Interviewer: What kind of surface does the binder cover on this target, the RNA polymerase factor sigma-70 from Actinomycetes?

Designer: Mostly beta strands, with many hydrophobic side chains, a few charged ones and a glycine-rich stretch near the N-terminus. All structures here are models, and every effect on binding is computed from how a prediction rates the interface, never measured.

Interviewer: The target sequence, possibly a single domain of the protein, is: MPIQGGGLRAALASVNRQPAVAFYLWRKPEGAYLPLTIDVLRVKGGAITEIVTFHDDQFPRLGLPERLPADGTE

The starting antibody Fv, numbered sequentially along each chain, is: VH: DVKLVESGGGLVKLGGSLKLSCAASGFTFSKYFMSWVRQTPEKRLELVATILPIGDITYHPDTMKGRFTISRDNAKNTLYLQMSSLKSEDTALYYCARGSVYLGMDFKYWGQGTTLTVSS VL: DVVMTQTPLSLPVSLGDPASISCRSSQSLLLKYGLNFLHWYLQKPGQSPKLLIYKASDRDSGVPDKFSGSGSGTDFTLKISRVEAEDQGVYFCSQKGQLNITFGGGTKLEIK

Structure prediction before any mutation:
């Protein structure tokens, strides 16, 4: 979860028991990674059949962190 | 010194099958999305497939569904692409690619590619 | 799918002159905070593509500052301030939507 992607951090998550990929952007004024979008994956037989994208304002309802701390690890 | 080396390309008859491999080194392979990207003879670049780090979830663009299967062996640091029912439009140079960060798809690292030629 | 249209397809340039390549997307790539998932690659003759610019304007490590990316939404530009022989090749833009990636058709830059 390093910062070297221009302050972008992507993380695997679970939303309503579905796998998801959440994207956060480093925001210097806030000193944290803040939500951008999350792609919730519908999977059948190991293959993605549909991707539903939610905006940052839906992160609380989806049970996702509204911020991530700074992380200097690779 | 991230290194990606594709192999397994060749000449295949229409309707045939072929499995490509990509040997990865210089990074913790099991933490990254890995992708196959192909370049057609017209030099167009197309995403073929992406696989999530553990290898249990795969993505194929709609145009690639049903004929190609991406897989990985994290113990061997190897990415695979199984291709079947090959068509003439599948003739291309196939690249193994990795993003700049674990789940990135800004393809910073590419192999040299392996060529598939589909003949009638 | 998001269609990426590059212009020009062929760009002959005199040694030392500036160059400008355009990339237009069929849908806005603009996200919150002014972010655009738009990337530029250079493929030199006989080589694999090499990342130049990511997120529209950020240079990859080791890329000279003669390369600059700009634009937002649907219109993006790659500029090269002084073209040298080693800048020849095909330039591609790409976009990331969800998990799909689409590429522009490429711009071949040659010294005339």
């Amino acid at each position: 979860m390093p910062i070297q992607g221009g302050g972008l951090r992507a993380a695997l998550a679970s939303v309503n028991r579905q796998p998801a990929v959440a994207f956060y952007l480093w925001r210097k004024p806030e000193g944290a990674y803040l939500p951008l979008t999350i792609d919730v994956l519908r999977v059948k037989g190991g293959a993605i059949t549909e991707i539903v994208t939610f905006h940052d304002d839906q992160f609380p309802r989806l049970g996702l962190p509204e911020r991530l701390p700074a992380d200097g690890t690779e | 010194d991230v290194k990606l080396v594709e192999s397994g390309g060749g000449l295949v008859k229409l309707g045939g099958s072929l499995k490509l491999s990509c040997a990865a080194s210089g990074f913790t392979f099991s933490k990254y999305f890995m992708s196959w990207v192909r370049q057609t003879p017209e030099k167009r670049l197309e995403l073929v497939a992406t696989i999530l780090p553990i290898g249990d979830i795969t993505y194929h663009p709609d145009t690639m569904k049903g004929r190609f299967t991406i897989s990985r062996d994290n113990a061997k640091n190897t990415l695979y692409l199984q291709m079947s029912s090959l068509k003439s439009e599948d003739t291309a140079l196939y690249y193994c690619a990795r993003g700049s960060v674990y789940l990135g798809m800004d393809f910073k690292y590419w192999g040299q590619g392996t060529t598939l030629t589909v003949s009638s | 799918d998001v269609v990426m249209t590059q212009t020009p397809l062929s760009l002959p340039v005199s040694l030392g002159d500036p160059a400008s390549i355009s990339c237009r997307s069929s849908q806005s790539l603009l996200l919150k905070y002014g972010l655009n998932f738009l990337h530029w690659y250079l493929q030199k003759p006989g080589q694999s593509p090499k990342l130049l610019i990511y997120k529209a304007s950020d240079r990859d490590s080791g890329v000279p500052d003669k390369f600059s990316g700009s634009g937002s939404g649907t219109d993006f530009t790659l500029k090269i301030s002084r073209v040298e022989a080693e800048d020849q090749g095909v330039y591609f833009c790409s976009q990331k939507g969800q998990l799909n990636i689409t590429f522009g058709g490429g711009t071949k830059l040659e010294i005339k």

How does it sit?

Designer: Heavy CDR-H2 lies against target P19, V43, I48 and I51, while CDR-H3 reaches target Q4 and the strand around A10. Light CDR-L1 covers target L25, R27, L34 and L36 and forms a salt bridge with D56. Light CDR-L3 meets target F23, D39, I51 and T53.

Interviewer: Each candidate is compared with the parent sequence, the best design up to that point. What does heavy G55E do?

Designer: The predicted effect is positive, and this becomes the parent sequence. Neither glycine nor glutamate at this CDR-H2 position holds a contact with the target, but nearby heavy L52 now rests against target I48. Replacing a flexible glycine may help settle the loop.

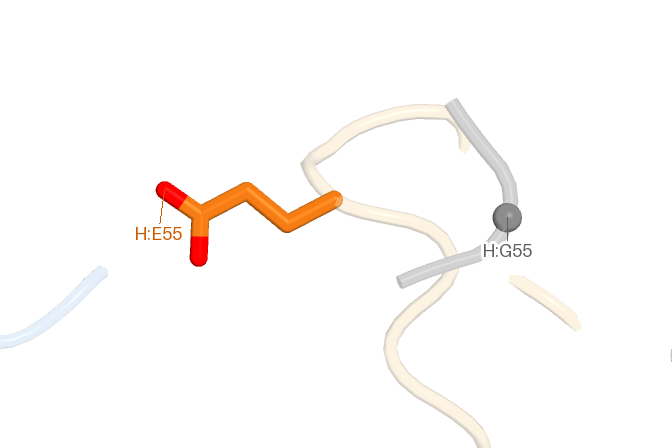
Heavy G55E, with the old binder laid onto the new pose and no target residue near enough to draw; close-ups show old side chains gray, new ones orange and target residues blue. Here and below, any dashes link polar atoms that lie close in one sampled model; the discussion ignores those that don't recur across predictions.

Interviewer: What about light Y33W, in CDR-L1?

Designer: The predicted effect is neutral, so the parent sequence stays. Tryptophan keeps the tyrosine's contacts with target L25, R27 and L34 and adds L36, while light L31 loses L36. The larger ring seems to take over a neighbor's job.

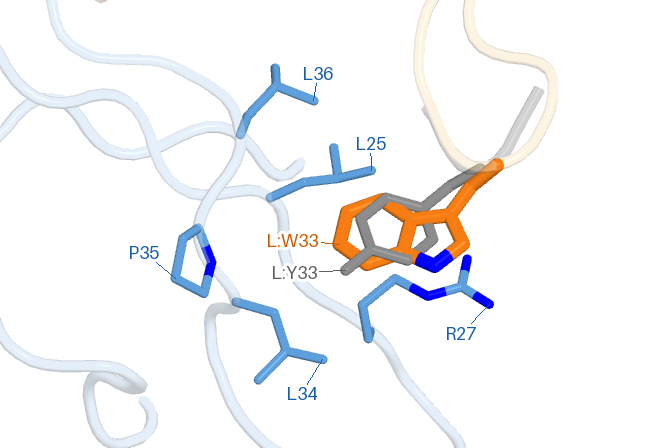
Light Y33W beside target L25, R27, L34 and L36.

Interviewer: And heavy I57H + light L35D + light Q98H?

Designer: Together their predicted effect is strongly negative, and the complex can no longer be modelled with confidence. In the parent sequence, heavy I57 touches target P19, V43 and I48, light L35 touches L25 and L36, and light Q98 lies against I51 and hydrogen-bonds to T53. Putting polar or charged groups against so much hydrophobic surface is plausibly costly, but no single mutation can be blamed.

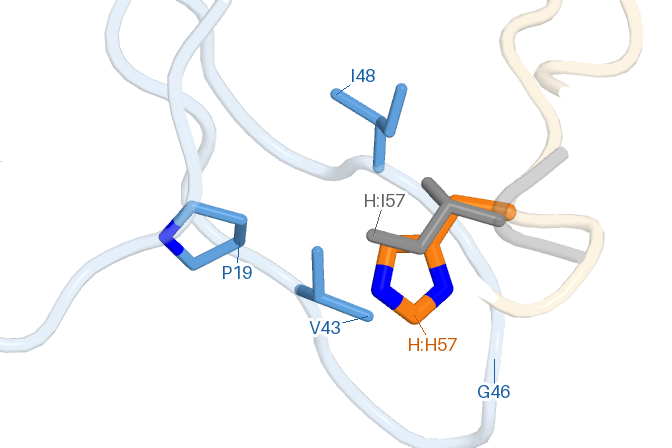
Heavy I57H with target P19, V43, G46 and I48.

Interviewer: How does heavy Y109Q fare?

Designer: It is neutral in the prediction and is not kept. This CDR-H3 position makes no lasting contact with the target as either tyrosine or glutamine, which may be why it tolerates the swap.

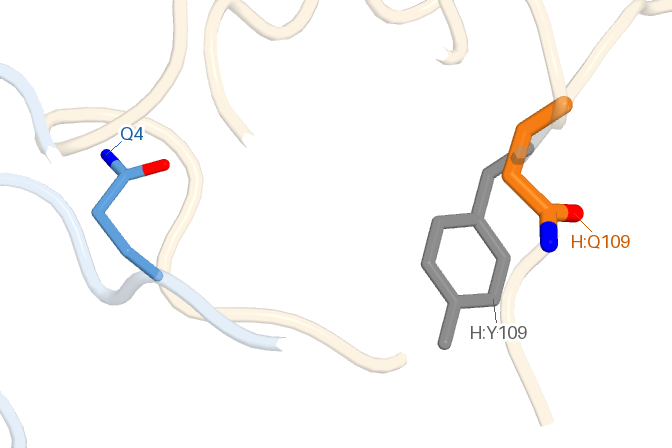
Heavy Y109Q near target Q4.

Interviewer: What happens with heavy Y59T, in CDR-H2?

Designer: Here the predicted effect is strongly negative. The tyrosine only grazes target I48, whereas threonine makes fuller contact with it, and light Q98 gains packing against target T53. Those contacts do not explain the drop. The ring may support the shape of the binding surface.

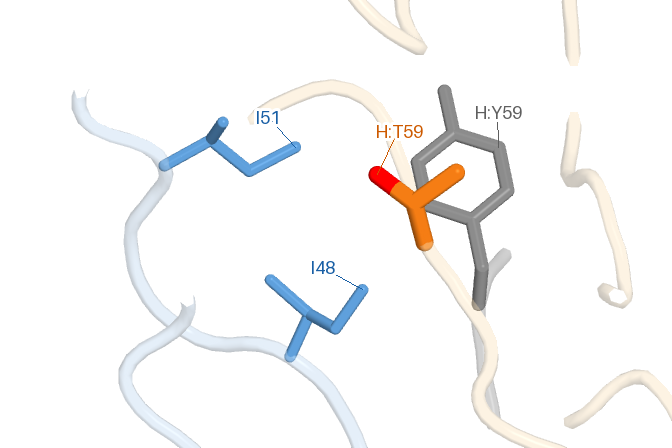
Heavy Y59T with target I48 and I51.

Interviewer: What does light Y33Q do?

Designer: Its predicted effect is negative. Glutamine gives up the tyrosine's contacts with target L25, R27 and L34 and touches only L36. Since tryptophan is tolerated, this patch appears to favor a broad aromatic face that can cover the leucines and the arginine's long side chain.

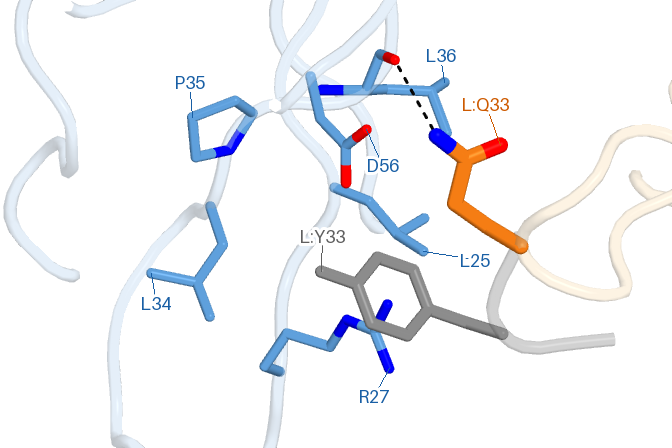
Light Y33Q among target L25, R27, L34 and L36.

Interviewer: And light L99D, in CDR-L3?

Designer: The predicted effect is sharply negative. Leucine rests against target I51, and with aspartate the model finds no reliable placement for the binder. Burying a carboxylate against a hydrophobic side chain would cost it its water with little in return.

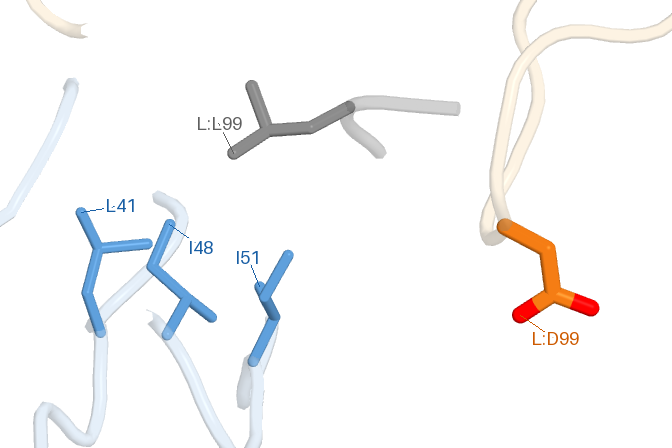
Light L99D, with the variant laid onto the earlier design's pose, beside target L41, I48 and I51.

Interviewer: What comes of heavy I57A + heavy D106A + light L99F?

Designer: A positive predicted effect, so all three enter the parent sequence. Light F99 keeps the leucine's contact with target I51 and extends to V21, D39 and L41. Heavy A57 retains target I48 but lets go of P19 and V43, while heavy I54 and E55 pick up P19. Heavy V101 gains target R9, and heavy 106 stays out of contact before and after. A ring filling a largely hydrophobic site is an appealing explanation, but this candidate cannot separate the mutations.

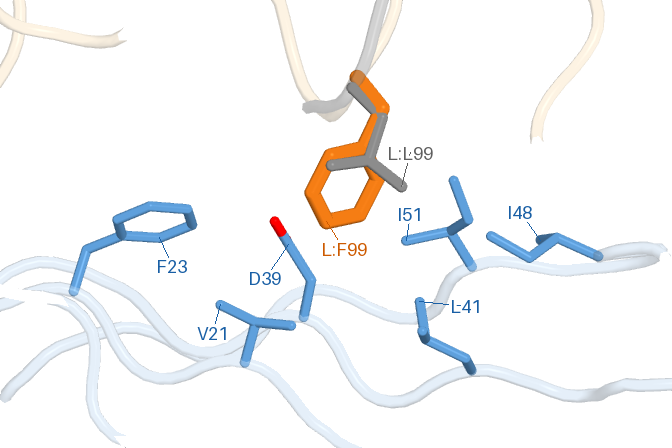
Light L99F with target V21, D39, L41 and I51.

Interviewer: How about heavy F33I + light Y33E + light Y54T?

Designer: The predicted effect is strongly negative. Light E33 forms a salt bridge with target R27 and keeps L25, but loses L34. Heavy 33, in CDR-H1, loses its faint contact with target V21, and light 54, in the framework, has no regular contact either way. Heavy Y59 also leaves target I51, and heavy V101 leaves L8 and R9. The new salt bridge does not offset the combined changes, which remove three aromatic rings.

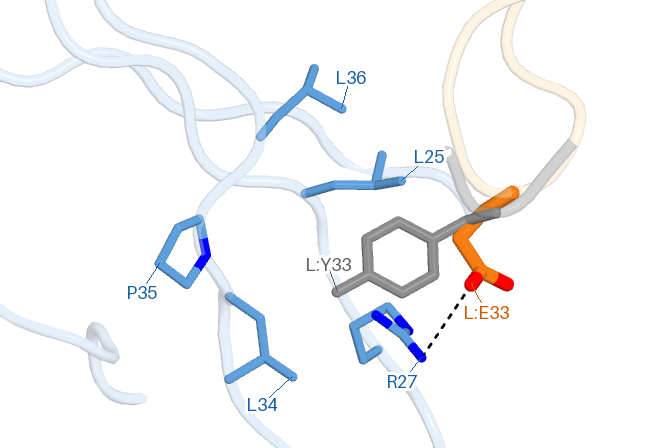
Light Y33E with target L25, R27 and L34.

Interviewer: What does heavy G99L do, at the base of CDR-H3?

Designer: The predicted effect is positive, and it joins the parent sequence. Neither glycine nor leucine engages the target, but heavy M105 now lies against target F23. The leucine may brace the loop from behind and so help position the methionine.

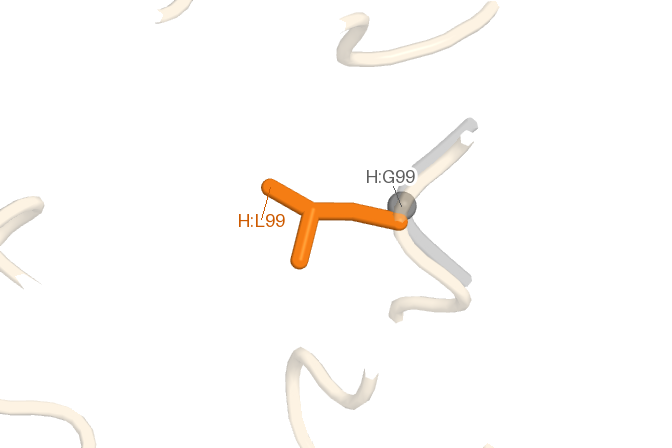
Heavy G99L, with no target residue near enough to draw.

Interviewer: And heavy F33L?

Designer: That has a negative predicted effect. Phenylalanine just brushes target V21, and leucine loses that touch. Heavy E55 also loses target P19, although light Q98 gains a hydrogen bond to the backbone of target I51. The ring may matter more for supporting neighboring loops than for its own slight contact.

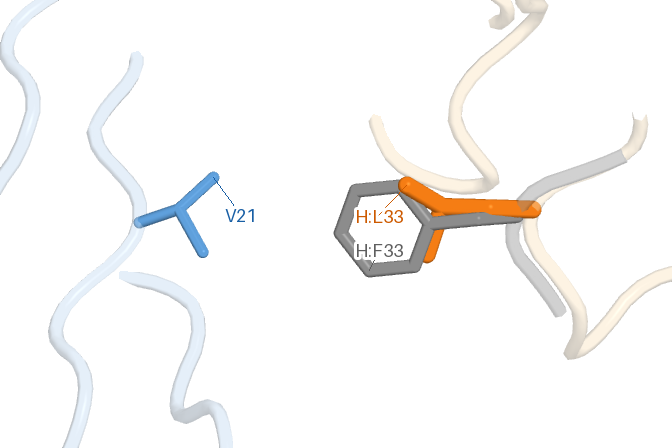
Heavy F33L beside target V21.

Interviewer: What about heavy T58S, in CDR-H2?

Designer: The predicted effect is neutral, and threonine stays. Both residues pair their backbone with those of target G46 and I48 and make a further hydrogen bond to the G46 backbone. Heavy A57 gains target V43. Serine preserves the backbone and the hydroxyl, so the methyl group seems dispensable.

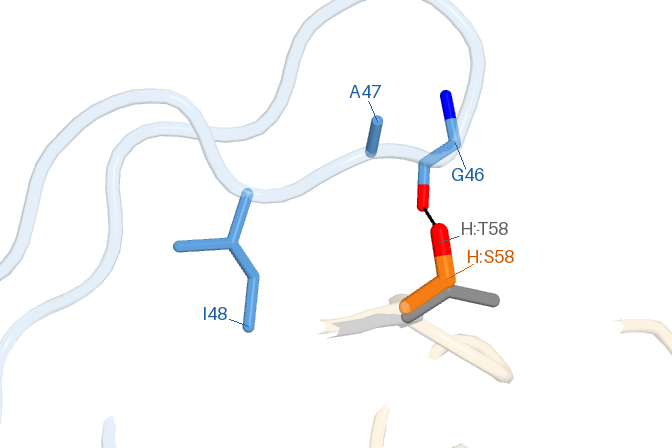
Heavy T58S alongside target G46, A47 and I48.

Interviewer: How does heavy L52Y + light L31I + light Y54F turn out?

Designer: Negative, by the prediction. Heavy Y52 adds target V21 and L41 to the leucine's contact with I48. Light 31 sits more firmly against target L36, and light 54 loses a faint touch on Q4. Heavy F33 gains target V21 and light Y33 gains L36, but light F99 loses V21 and D39, and heavy Y59 loses I51. The new tyrosine may compete with light F99 for space, though it is not tested alone.

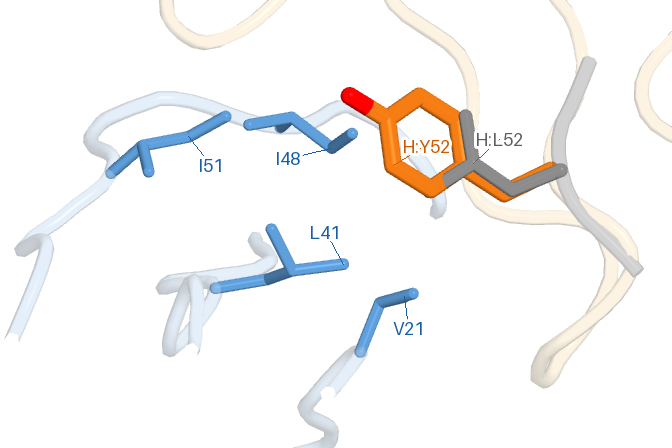
Heavy L52Y with target V21, L41, I48 and I51.

Interviewer: What does light F99R do?

Designer: Its predicted effect is strongly negative. Phenylalanine sits among target V21, D39, L41 and I51, whereas arginine merely skims E50, I51 and T53, and the binder shifts. Heavy I54 and E55 lose target P19, and heavy T58 loses its backbone pairing with G46. A new salt bridge from light K96 to target D39 and a contact from heavy F33 to V21 do not compensate. Taken with the aspartate result, this suggests the site rejects either charge.

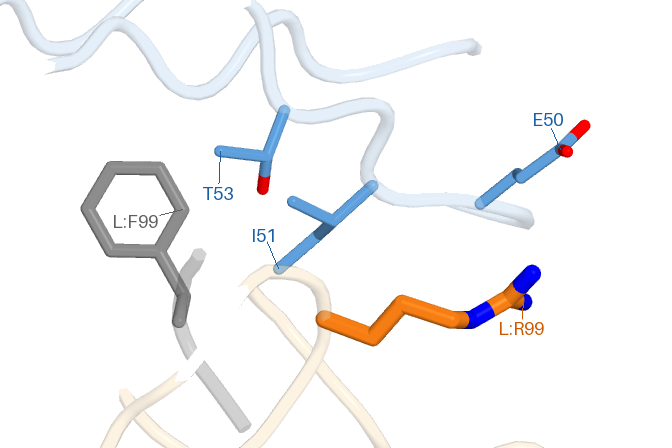
Light F99R, with the old binder laid onto the new pose, near target E50, I51 and T53.

Interviewer: And heavy Y102F + light L31A + light K55G?

Designer: The combined predicted effect is neutral, so none is kept. In CDR-H3, heavy F102 retains the contact with target G7 and the backbone pairing with L8, but drops I3, E74 and the hydrogen bond to the Q4 backbone. Light 55, in CDR-L2, loses its hydrogen bonds to the backbone of target G5 and G6, and light 31 and L35 both lose target L36. These contacts seem to count for little, unless the mutations offset one another.

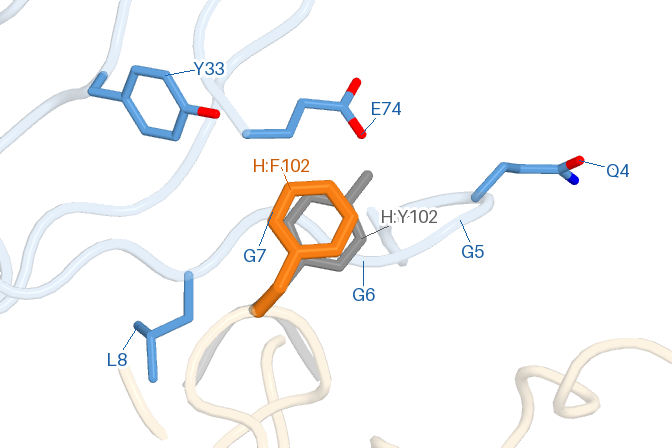
Heavy Y102F with target Q4, G7, L8 and E74.

Interviewer: What about heavy Y102D?

Designer: The predicted effect is essentially nil, and tyrosine stays. Aspartate gives up the ring's contacts but keeps the backbone pairing with target L8, extends it to G7 and hydrogen-bonds to the G6 backbone. Heavy V101 loses target L8, while heavy F33 gains V21 and light Y54 gains G6. Tyrosine, phenylalanine and aspartate all pair with L8, so the main chain may be what counts here.

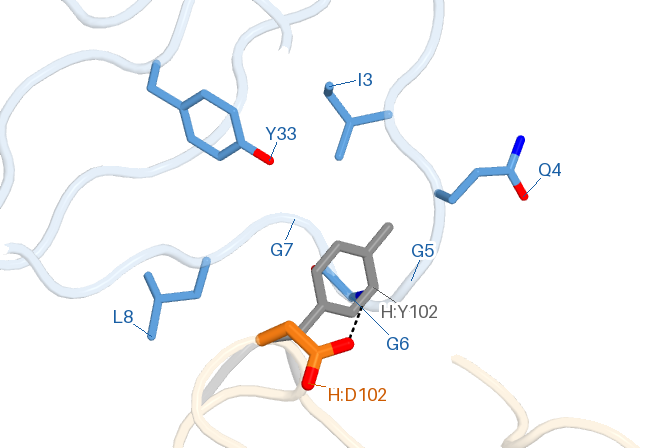
Heavy Y102D beside target G6, G7 and L8.

Interviewer: How does heavy G104L, also in CDR-H3, fare?

Designer: It has a neutral predicted effect and is not carried forward. Glycine hardly reaches target L8, while leucine settles against G6 and L8. Heavy V101 loses target F23, however, so the gain and loss may cancel.

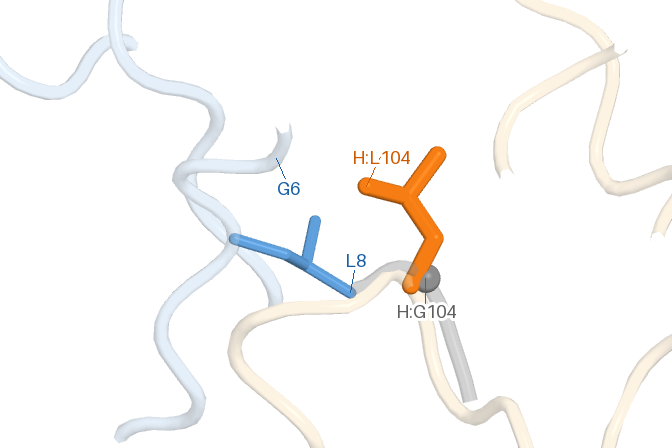
Heavy G104L with target G6 and L8.

Interviewer: And light R59Y, in CDR-L2?

Designer: The prediction is neutral, and the parent sequence is unchanged. Arginine makes no consistent contact, and tyrosine only grazes target P2 and Q4, probably too lightly to matter.

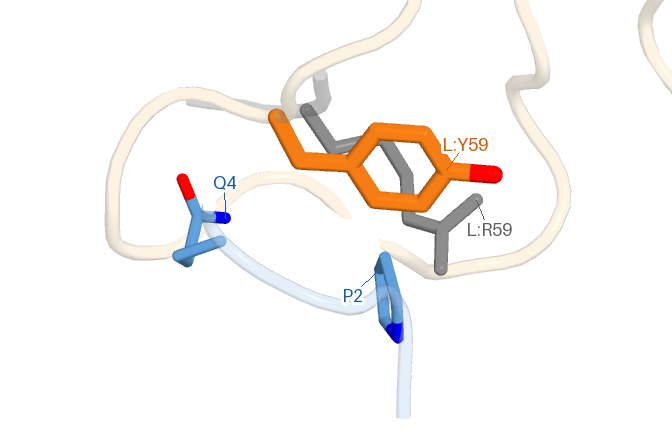
Light R59Y near target P2 and Q4.

Interviewer: Which design comes out best overall?

Designer: The one carrying heavy G55E + heavy I57A + heavy G99L + heavy D106A + light L99F. Its predicted binding is far better than that of the start, and its interface is modelled with confidence.

Its sequence is: VH: DVKLVESGGGLVKLGGSLKLSCAASGFTFSKYFMSWVRQTPEKRLELVATILPIEDATYHPDTMKGRFTISRDNAKNTLYLQMSSLKSEDTALYYCARLSVYLGMAFKYWGQGTTLTVSS VL: DVVMTQTPLSLPVSLGDPASISCRSSQSLLLKYGLNFLHWYLQKPGQSPKLLIYKASDRDSGVPDKFSGSGSGTDFTLKISRVEAEDQGVYFCSQKGQFNITFGGGTKLEIK

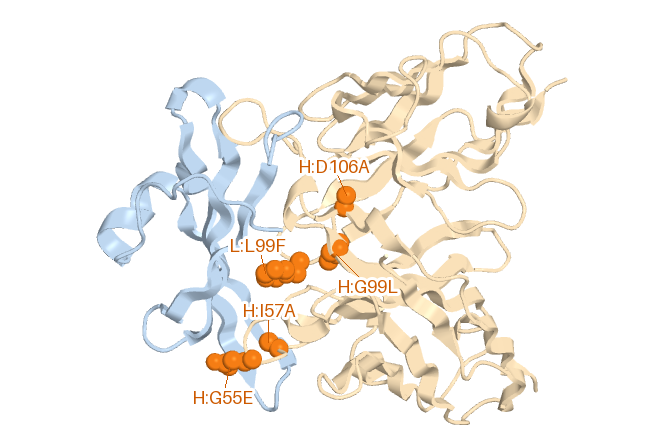
The whole final complex, with the target pale blue, the binder pale orange and side chains that differ from the start as orange spheres.

Interviewer: So what does this target want from a binder?

Designer: The predictions favor a hydrophobic side chain at light 99, with phenylalanine covering target V21, L41 and I51 in the best design, and an aromatic ring at light 33 over target L25, R27 and L34. They favor keeping heavy Y59 and F33, despite their modest direct contacts. Heavy 58 and 102 pair with the target's backbone and accept the replacements tried, each of which preserves that pairing. Glutamate at heavy 55 and leucine at heavy 99 are favored over glycine, perhaps because they shape the loops.

The predictions argue against charge at light 99, against trading the rings at light 33, heavy 33 and heavy 59 for smaller side chains, and, less certainly, against polar groups over the hydrophobic patches or extra bulk beside light F99. Added contacts around the target's N-terminal stretch bring no predicted gain.